This report concerns the addiction module toxin of the HicA family from Micrococcaceae, here possibly one domain of it, and a nanobody modelled against it.

Target sequence: MKTTKTKEVTKFLTAQGWSVIRSQGPHDVWAPPDGSKVFALPRHKETSPGIIRQLSKIFPQIPRSWK

Starting nanobody (the binder), numbered, like the target, sequentially along the chain shown: QVKLEESGGGSVQAGGSLRLSCAASGHTISDDLVGWFRQVPGKEREGVARIFLDDGKTWYADSVRDRFTISQDNAKNTVYLQMNSLKLEDTAIYYCTLFILGRDDIALIEPVWGQGTQVTVSS

All structures and outcomes below were computed; they reflect how good each interface was predicted to be, and no experiment stands behind them.

## Step 1: F99E

The first change replaced binder Phe99, in CDR3, with glutamate. In the baseline, this phenylalanine packed against the target's Ser36, Lys37 and Val38. F99E was flagged as a possible affinity loss, and a large one, by prediction. The baseline was kept. The model did not settle on a reliable placement for Glu99. A negative charge might have been expected to suit the target's Lys37, but the likelier reading is that it could not replace the broad aromatic surface that was lost.

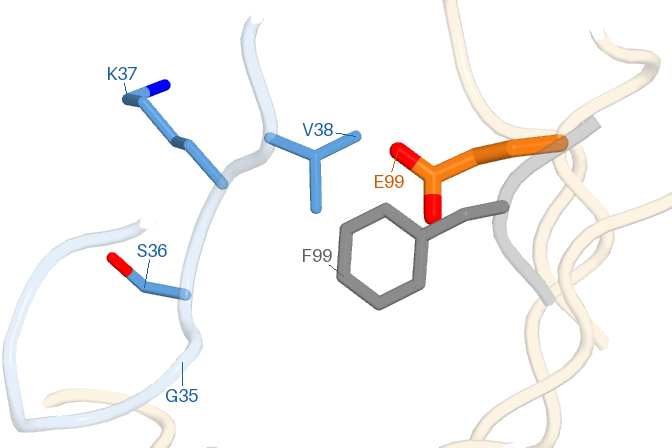
Close-up of F99E, with the old side chain in gray, the new one in orange and the target's Gly35, Ser36, Lys37 and Val38 in blue. In every panel, a dashed line is a polar contact in that particular model; the description keeps to bonds found in a majority of the models.

## Step 2: F52E

Binder Phe52, in CDR2, was changed to glutamate. The phenylalanine had packed on the target's Ile21 and Arg22. F52E was likely a setback, according to the prediction, and was dropped. The new side chain had no dependable modelled position. Glutamate could in principle pair with the target's Arg22, but it is a poor partner for the greasy Ile21, which probably explains the result.

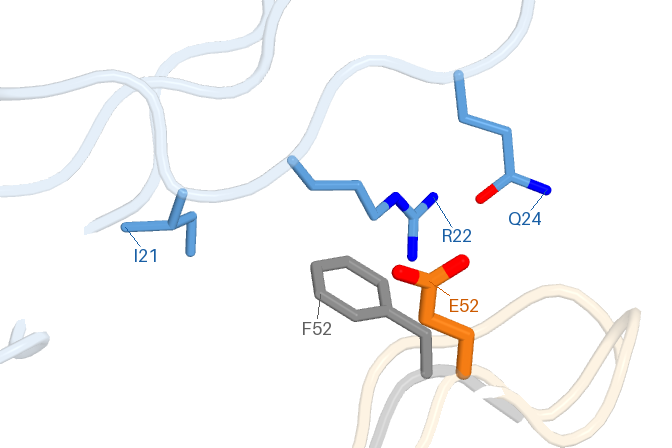
Close-up of F52E, with the target's Ile21, Arg22 and Gln24.

## Step 3: F52Y and L101V

Two changes were made together. At binder position 52, phenylalanine packing on the target's Ile21 and Arg22 became tyrosine; in CDR3, binder Leu101, which came only loosely near the target's Val38, became valine. Introduced into the binder, the pair gave a predicted affinity that was compromised, so the baseline did not change. Tyr52 hydrogen-bonded to the backbone of the target's Ile21 and still packed on Arg22, while Val101 lay loosely near the target's Ala40. The new polar contact may not have repaid the lost packing on Ile21, but the pair does not show which change did the harm.

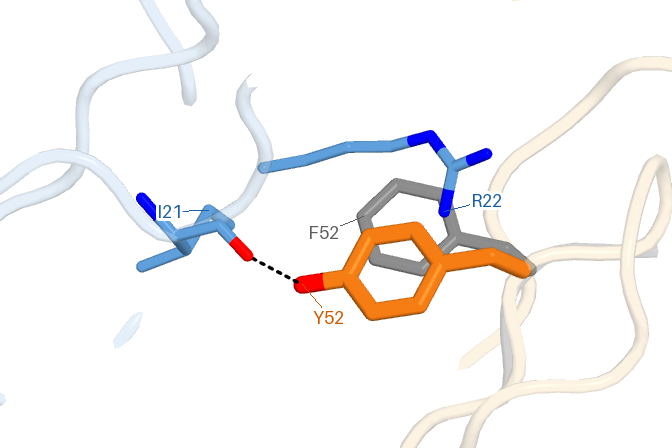
Close-up of F52Y, with the target's Ile21 and Arg22.

## Step 4: L108G

Binder Leu108, in CDR3, was cut back to glycine. The leucine had packed on the target's Phe39 and Ile58, while its backbone hydrogen-bonded to the target's Gln54. L108G was flagged as a possible affinity loss in the predictions and was not kept. Gly108 had only loose proximity to the target's Val38, Phe39, Gln54 and Ile58, and binder Phe99 no longer packed on the target's Ser36. Glycine has no side chain to cover the hydrophobic Phe39 and Ile58, which plausibly accounts for the loss.

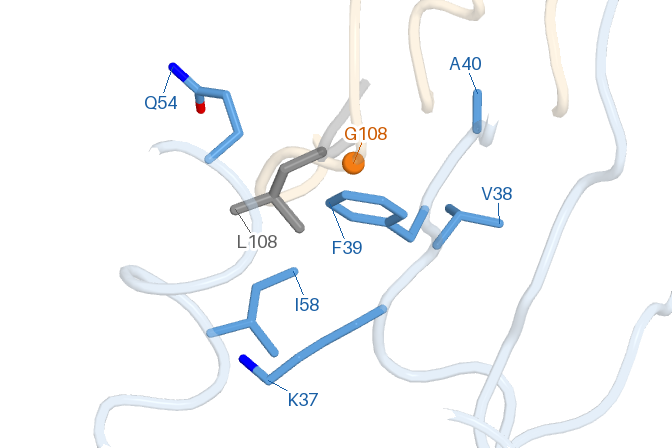
Close-up of L108G, with the target's Lys37, Val38, Phe39, Ala40, Gln54 and Ile58.

## Step 5: I106Y

Binder Ile106, also in CDR3, was changed to tyrosine. In the baseline it sat near the target's Gln54 without a firm contact. I106Y was likely a wash, with predicted binding about the same, and was not carried forward. Tyr106 came close to the target's Ala40, again only loosely. Neither residue was modelled as firmly engaged, which fits the flat result.

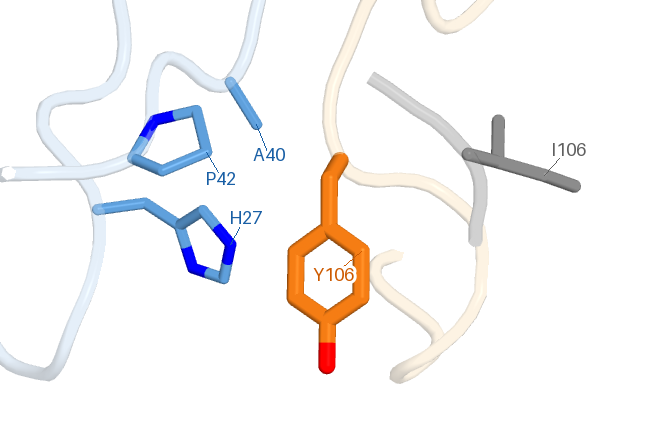
Close-up of I106Y, with the old binder laid onto the new pose and the target's His27, Ala40 and Pro42.

## Step 6: L33M and R103E

This step paired a change in CDR1 with one in CDR3. Binder Leu33 had lain loosely near the target's Ile21 and Val38, and became methionine; binder Arg103 had no steady target contact, and became glutamate. Introduced into the binder, the two changes gave a predicted affinity that was improved, and the double variant became the new baseline. Met33 now packed on the target's Ile21, whereas Glu103 still had no steady contact. The methionine packing is a possible source of the gain, but the charge reversal at 103 cannot be ruled out.

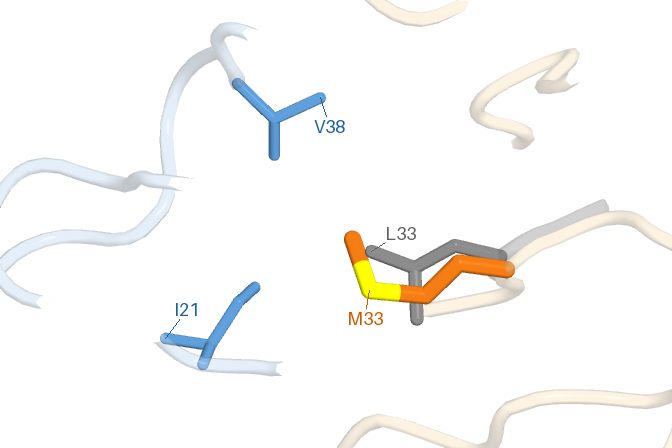
Close-up of L33M, with the target's Ile21 and Val38.

## Step 7: F52G and E110N

Binder Phe52, packing on the target's Ile21 and Arg22, was changed to glycine. At the same time binder Glu110, a CDR3 residue in a salt bridge with the target's Lys37, became asparagine. The pair was flagged as a possible affinity loss, predicted to be large, and the baseline stood. Neither new residue had a trustworthy modelled placement. Glycine removed the aromatic ring and asparagine removed the negative charge facing a lysine, so either could have contributed; their shares cannot be separated.

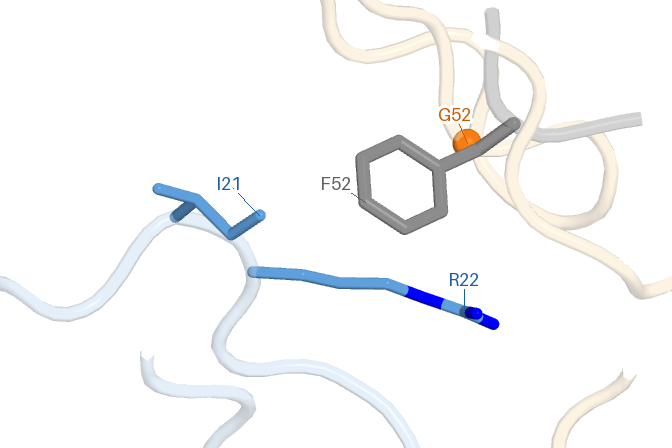
Close-up of F52G, with the target's Ile21 and Arg22.

## Step 8: A107G

Binder Ala107, in CDR3, was changed to glycine. The alanine had packed on the target's Phe39 and Ile51, exchanged backbone hydrogen bonds with the target's Ala40, and hydrogen-bonded through its backbone to the target's Gln54. A107G was likely an improvement, by prediction, and was carried forward as the new baseline. Gly107 kept only the backbone pairing with Ala40. Elsewhere, the backbone of binder Asp31 hydrogen-bonded to the target's Arg22, binder Met33 moved its packing from the target's Ile21 to Gly35, and binder Arg50 gave up Ile21 for a hydrogen bond to the backbone of Pro33. Binder Phe37 lost its packing on Gly35. The smaller residue may simply fit better against the target, though the contacts alone do not explain the gain.

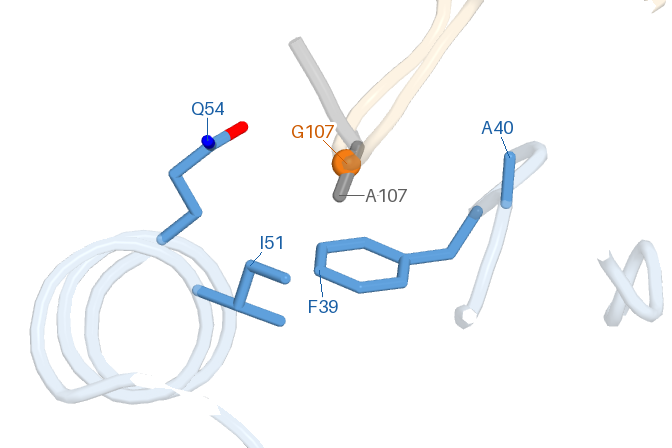
Close-up of A107G, with the target's Phe39, Ala40, Ile51 and Gln54.

## Step 9: L53I

Binder Leu53, in CDR2, was changed to isoleucine. The leucine had no steady contact with the target. Introduced into the binder, L53I gave a predicted affinity that was conserved, and the baseline was left alone. Ile53 made no steady contact either. Swapping one hydrophobic residue for another of the same size, away from the target, would be expected to matter little.

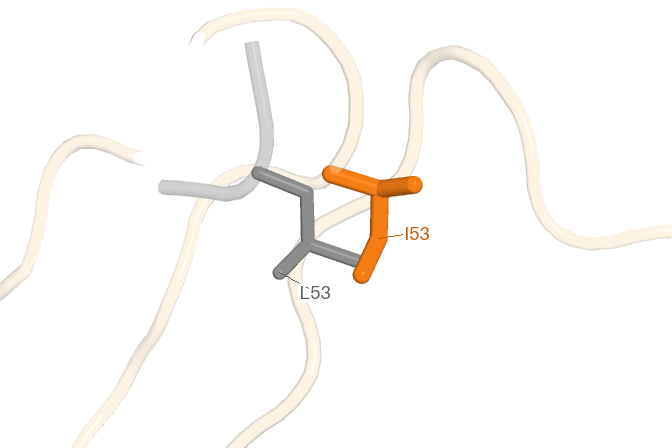
Close-up of L53I, where no target residue is close enough to be drawn.

## Step 10: M33L

Binder Met33, which packed on the target's Gly35 in the current baseline, was returned to leucine. M33L was flagged as a possible no-op for affinity in the predictions and was not adopted. Leu33 sat only loosely near the target's Ile21 and Val38. Binder Phe52 gained packing on the target's Arg22, while binder Ile106 lost packing on Ile51. Both side chains are hydrophobic and similar in size, which may be why the exchange was neutral. It also weakens the case that methionine alone produced the gain in step 6, although the background had since changed.

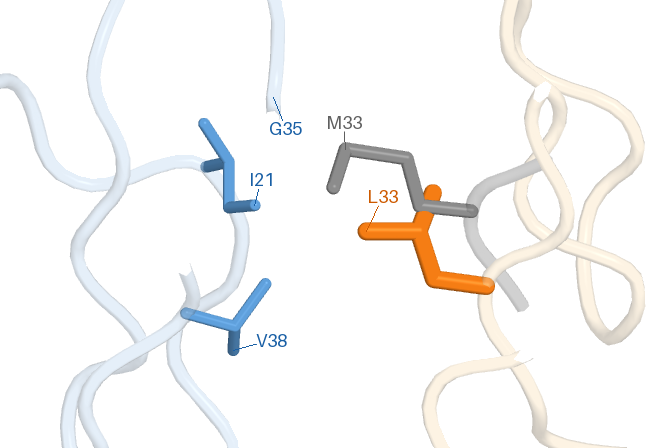
Close-up of M33L, with the target's Ile21, Gly35 and Val38.

## Step 11: M33L and I106V

The same change at binder position 33, from a methionine packing on the target's Gly35, was now combined with valine at 106. Binder Ile106 had come to pack on the target's His27, Pro42 and Ile51. The pair was likely a wash, with predicted affinity about level, and the baseline remained. Val106 packed on the same target residues as isoleucine had, and Leu33 again lay loosely near Ile21 and Val38. Binder Phe52 gained packing on the target's Arg22, and the hydrogen bond from Asp31 to that arginine disappeared. Valine is a slightly smaller hydrophobic residue and seems to have served this pocket equally well.

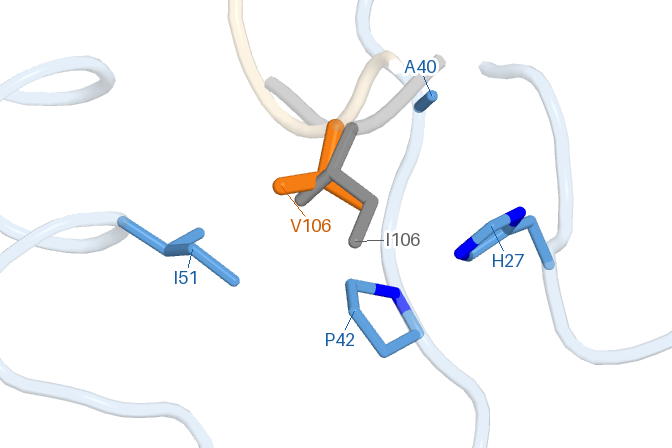
Close-up of I106V, with the target's His27, Ala40, Pro42 and Ile51.

## Step 12: R50W and L101E

Binder Arg50, in CDR2, hydrogen-bonded to the backbone of the target's Pro33 and became tryptophan. Binder Leu101 lay loosely near the target's Arg22, Val29 and Val38 and became glutamate. Introduced into the binder, the pair gave a predicted affinity that was compromised, and it was set aside. Trp50 kept the hydrogen bond and added packing on the target's Ile21; Glu101 stayed loosely near Arg22 and Val29. Binder Met33 and Phe52 also gained packing, but the backbone hydrogen bond from binder Glu103 to the target's His27 was lost. A charge beside the hydrophobic Val29 is one plausible cost, though the tryptophan was never tested separately.

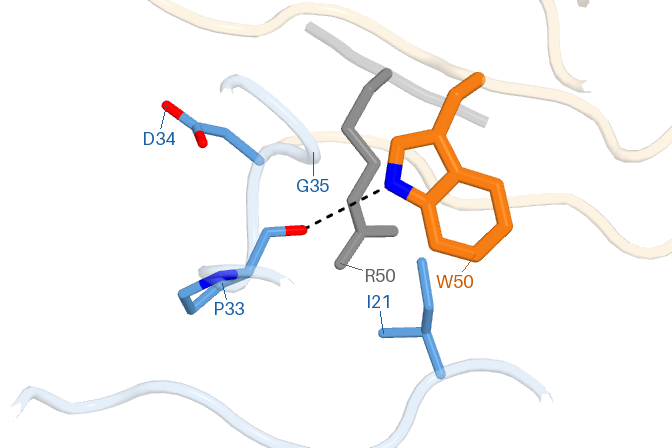
Close-up of R50W, with the target's Ile21, Pro33, Asp34 and Gly35.

## Step 13: D104S

Binder Asp104, in CDR3, was changed to serine. The aspartate was close to the target's His27 without gripping it. D104S was flagged as a possible no-op for affinity, again by prediction, and was not carried forward. Ser104 hovered near the same histidine. With so loose a contact, losing the negative charge probably cost little.

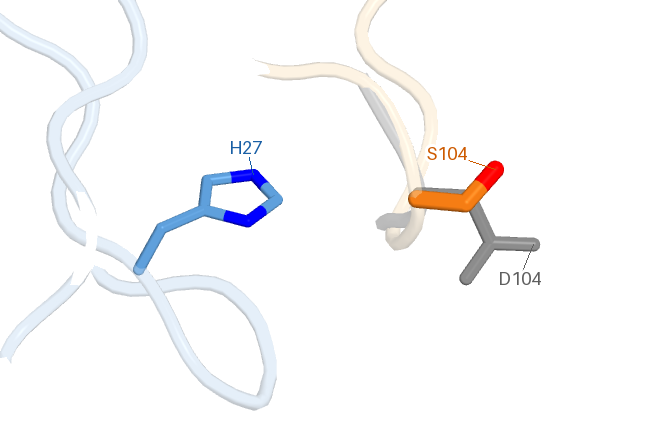
Close-up of D104S, with the target's His27.

## Step 14: I100F and D104S

D104S was tried again, this time with phenylalanine in place of binder Ile100 in CDR3. Ile100 had no steady target contact, and Asp104 was loosely near the target's His27. The pair was likely an improvement, by prediction, and became the new baseline. Neither Phe100 nor Ser104 made a steady contact. Around them, binder Met33 shifted its packing from the target's Gly35 to Ile21, Phe37 packed on Gly35, and Arg50 exchanged its hydrogen bond with Pro33 for packing on Ile21. Because D104S alone had been neutral, the gain points to I100F or to the combination; the direct contacts do not say how it arose.

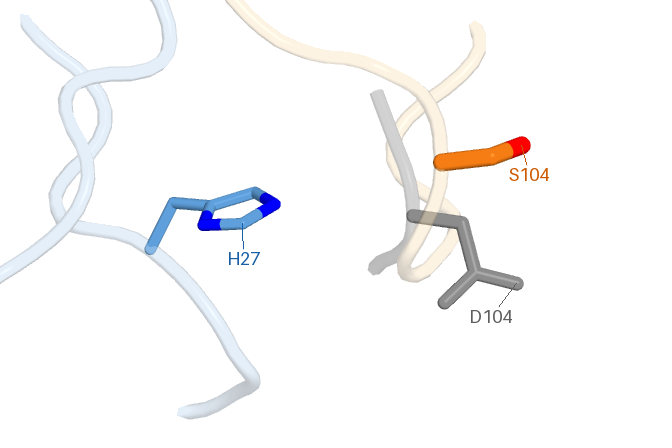
Close-up of D104S as made alongside I100F, with the target's His27.

## Step 15: D105S and I106L

Binder Asp105, in CDR3, was loosely near the target's His27 and Ala40 and became serine. Its neighbor Ile106, packing on the target's His27, Pro42 and Ile51, became leucine. Introduced into the binder, the two changes gave a predicted affinity that was compromised, and the baseline held. Ser105 stayed near the same residues, but Leu106 no longer packed on Ile51. Binder Leu101 also lost its packing on the target's Val29, and Glu103 its packing on Pro26. This thinner hydrophobic contact may explain the drop, without showing which change began it.

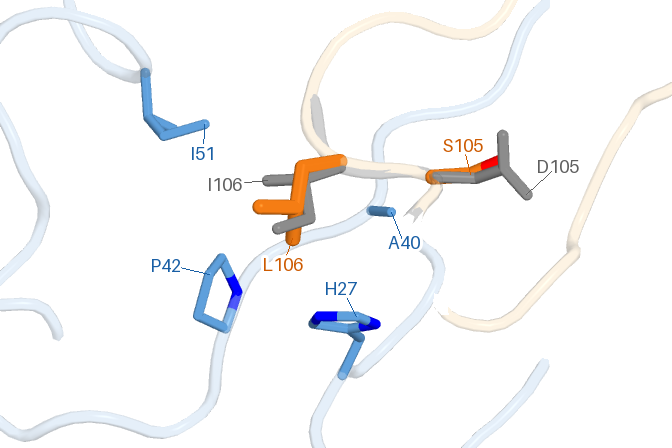
Close-up of D105S and I106L, with the target's His27, Ala40, Pro42 and Ile51.

## Step 16: G102M

Binder Gly102, in CDR3, was changed to methionine. The glycine lay close to the target's Pro26 and His27 without a firm contact. G102M was flagged as a possible affinity loss, a large one in the predictions, and was rejected. Met102 was only loosely near the target's Gln24. Binder Phe37, Arg50 and Phe52 lost packing on the target's Gly35, Ile21 and Arg22 respectively, while new contacts formed from binder Asp31, Met33 and Trp59. The added bulk probably did not fit where glycine had been.

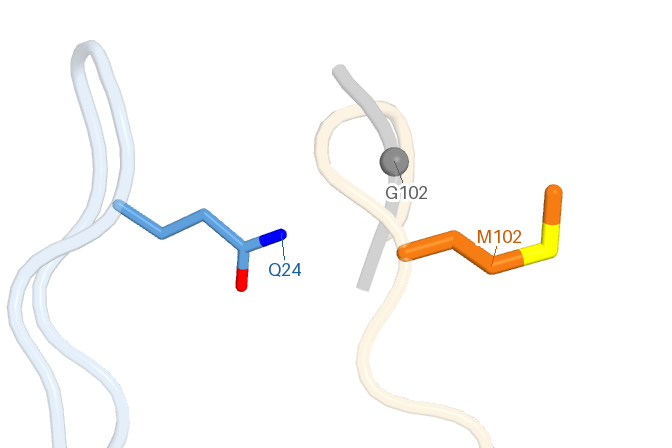
Close-up of G102M, with the target's Gln24.

## Step 17: F52L and G102P

Binder Phe52, packing on the target's Ile21 and Arg22, became leucine, and Gly102, loosely near the target's Pro26 and His27, became proline. The pair was likely a setback, as predicted binding fell, and was not kept. Leu52 still packed on Ile21 but not on Arg22, and Pro102 had no steady contact. Binder Leu101 also stopped packing on the target's Val29. Leucine offers less surface than an aromatic ring, and proline is bulkier than glycine; either may have hurt.

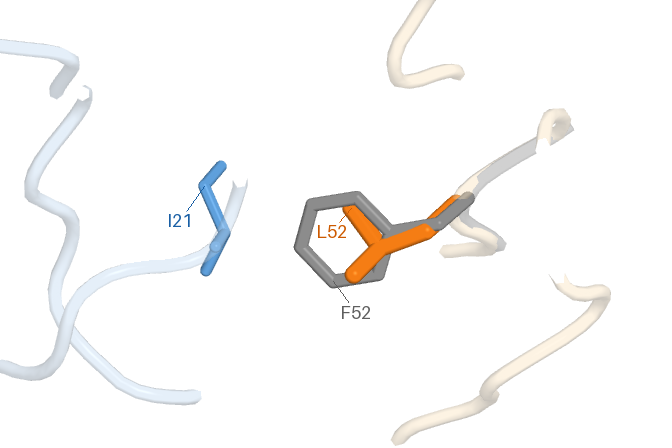
Close-up of F52L, with the old binder laid onto the new pose and the target's Ile21.

## Step 18: L101V and I106L

Binder Leu101, packing on the target's Val29, became valine, while Ile106, packing on the target's His27, Pro42 and Ile51, became leucine. Introduced into the binder, the pair gave a predicted affinity that was compromised, so neither was adopted. Locally the contacts looked sound: Val101 packed on Arg22 and Val29, and Leu106 kept its partners and added Ala40. Binder Phe99, however, lost its packing on the target's Ser36 and Lys37, which may matter more.

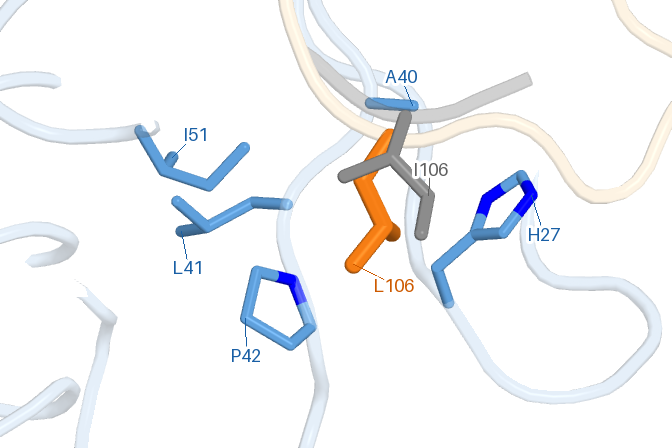
Close-up of I106L, with the target's His27, Ala40, Leu41, Pro42 and Ile51.

## Step 19: F99P

Binder Phe99, packing on the target's Ser36, Lys37 and Val38, was changed to proline. F99P was likely a setback, and a large one by prediction; the baseline was retained. Pro99 had no firmly modelled position. As with glutamate at this site, the aromatic surface was gone, which is the simplest explanation.

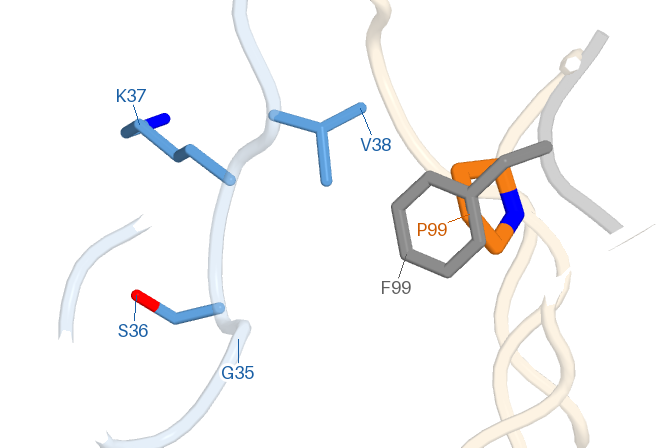
Close-up of F99P, with the target's Gly35, Ser36, Lys37 and Val38.

## The resulting design

The best design was the baseline set in step 14, carrying L33M, I100F, R103E, D104S and A107G. It was predicted to bind far better than the starting nanobody.

Best design: QVKLEESGGGSVQAGGSLRLSCAASGHTISDDMVGWFRQVPGKEREGVARIFLDDGKTWYADSVRDRFTISQDNAKNTVYLQMNSLKLEDTAIYYCTLFFLGESDIGLIEPVWGQGTQVTVSS

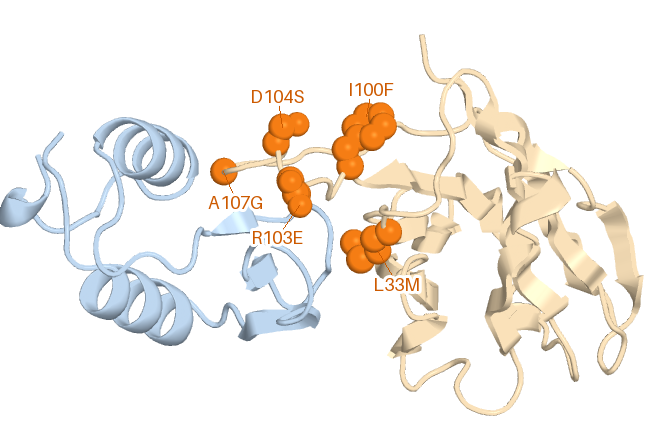
The whole complex, with the target in pale blue, the binder in pale orange and the side chains that differ from the start as orange spheres.

## What this target wants from a binder

The predictions favor an aromatic residue at binder position 99, against the target's Ser36, Lys37 and Val38; both glutamate and proline there were strongly disfavored. They also favor phenylalanine at 52, over the target's Ile21 and Arg22. Glutamate alone was worse there, and tyrosine, glycine and leucine all appeared in losing pairs. Position 108 needs a hydrophobic side chain for the target's Phe39 and Ile58.

Small residues matter too. Glycine was preferred to alanine at 107, where the backbone pairs with the target's Ala40, and methionine at 102 was costly. Position 106 is more forgiving: tyrosine was neutral in the starting design and valine neutral beside M33L, while leucine appeared only in losing pairs. Leucine at 101 is best kept for now, since valine and glutamate were tried only in pairs that lost.

The gains from R103E and I100F remain uncertain, because each arrived with a partner. The salt bridge between binder Asp54 and the target's Arg22 persisted in the best design but was never tested. What the predictions advise against is putting charge in place of the aromatics at 52 and 99, trimming the side chain at 108, or adding bulk at 102.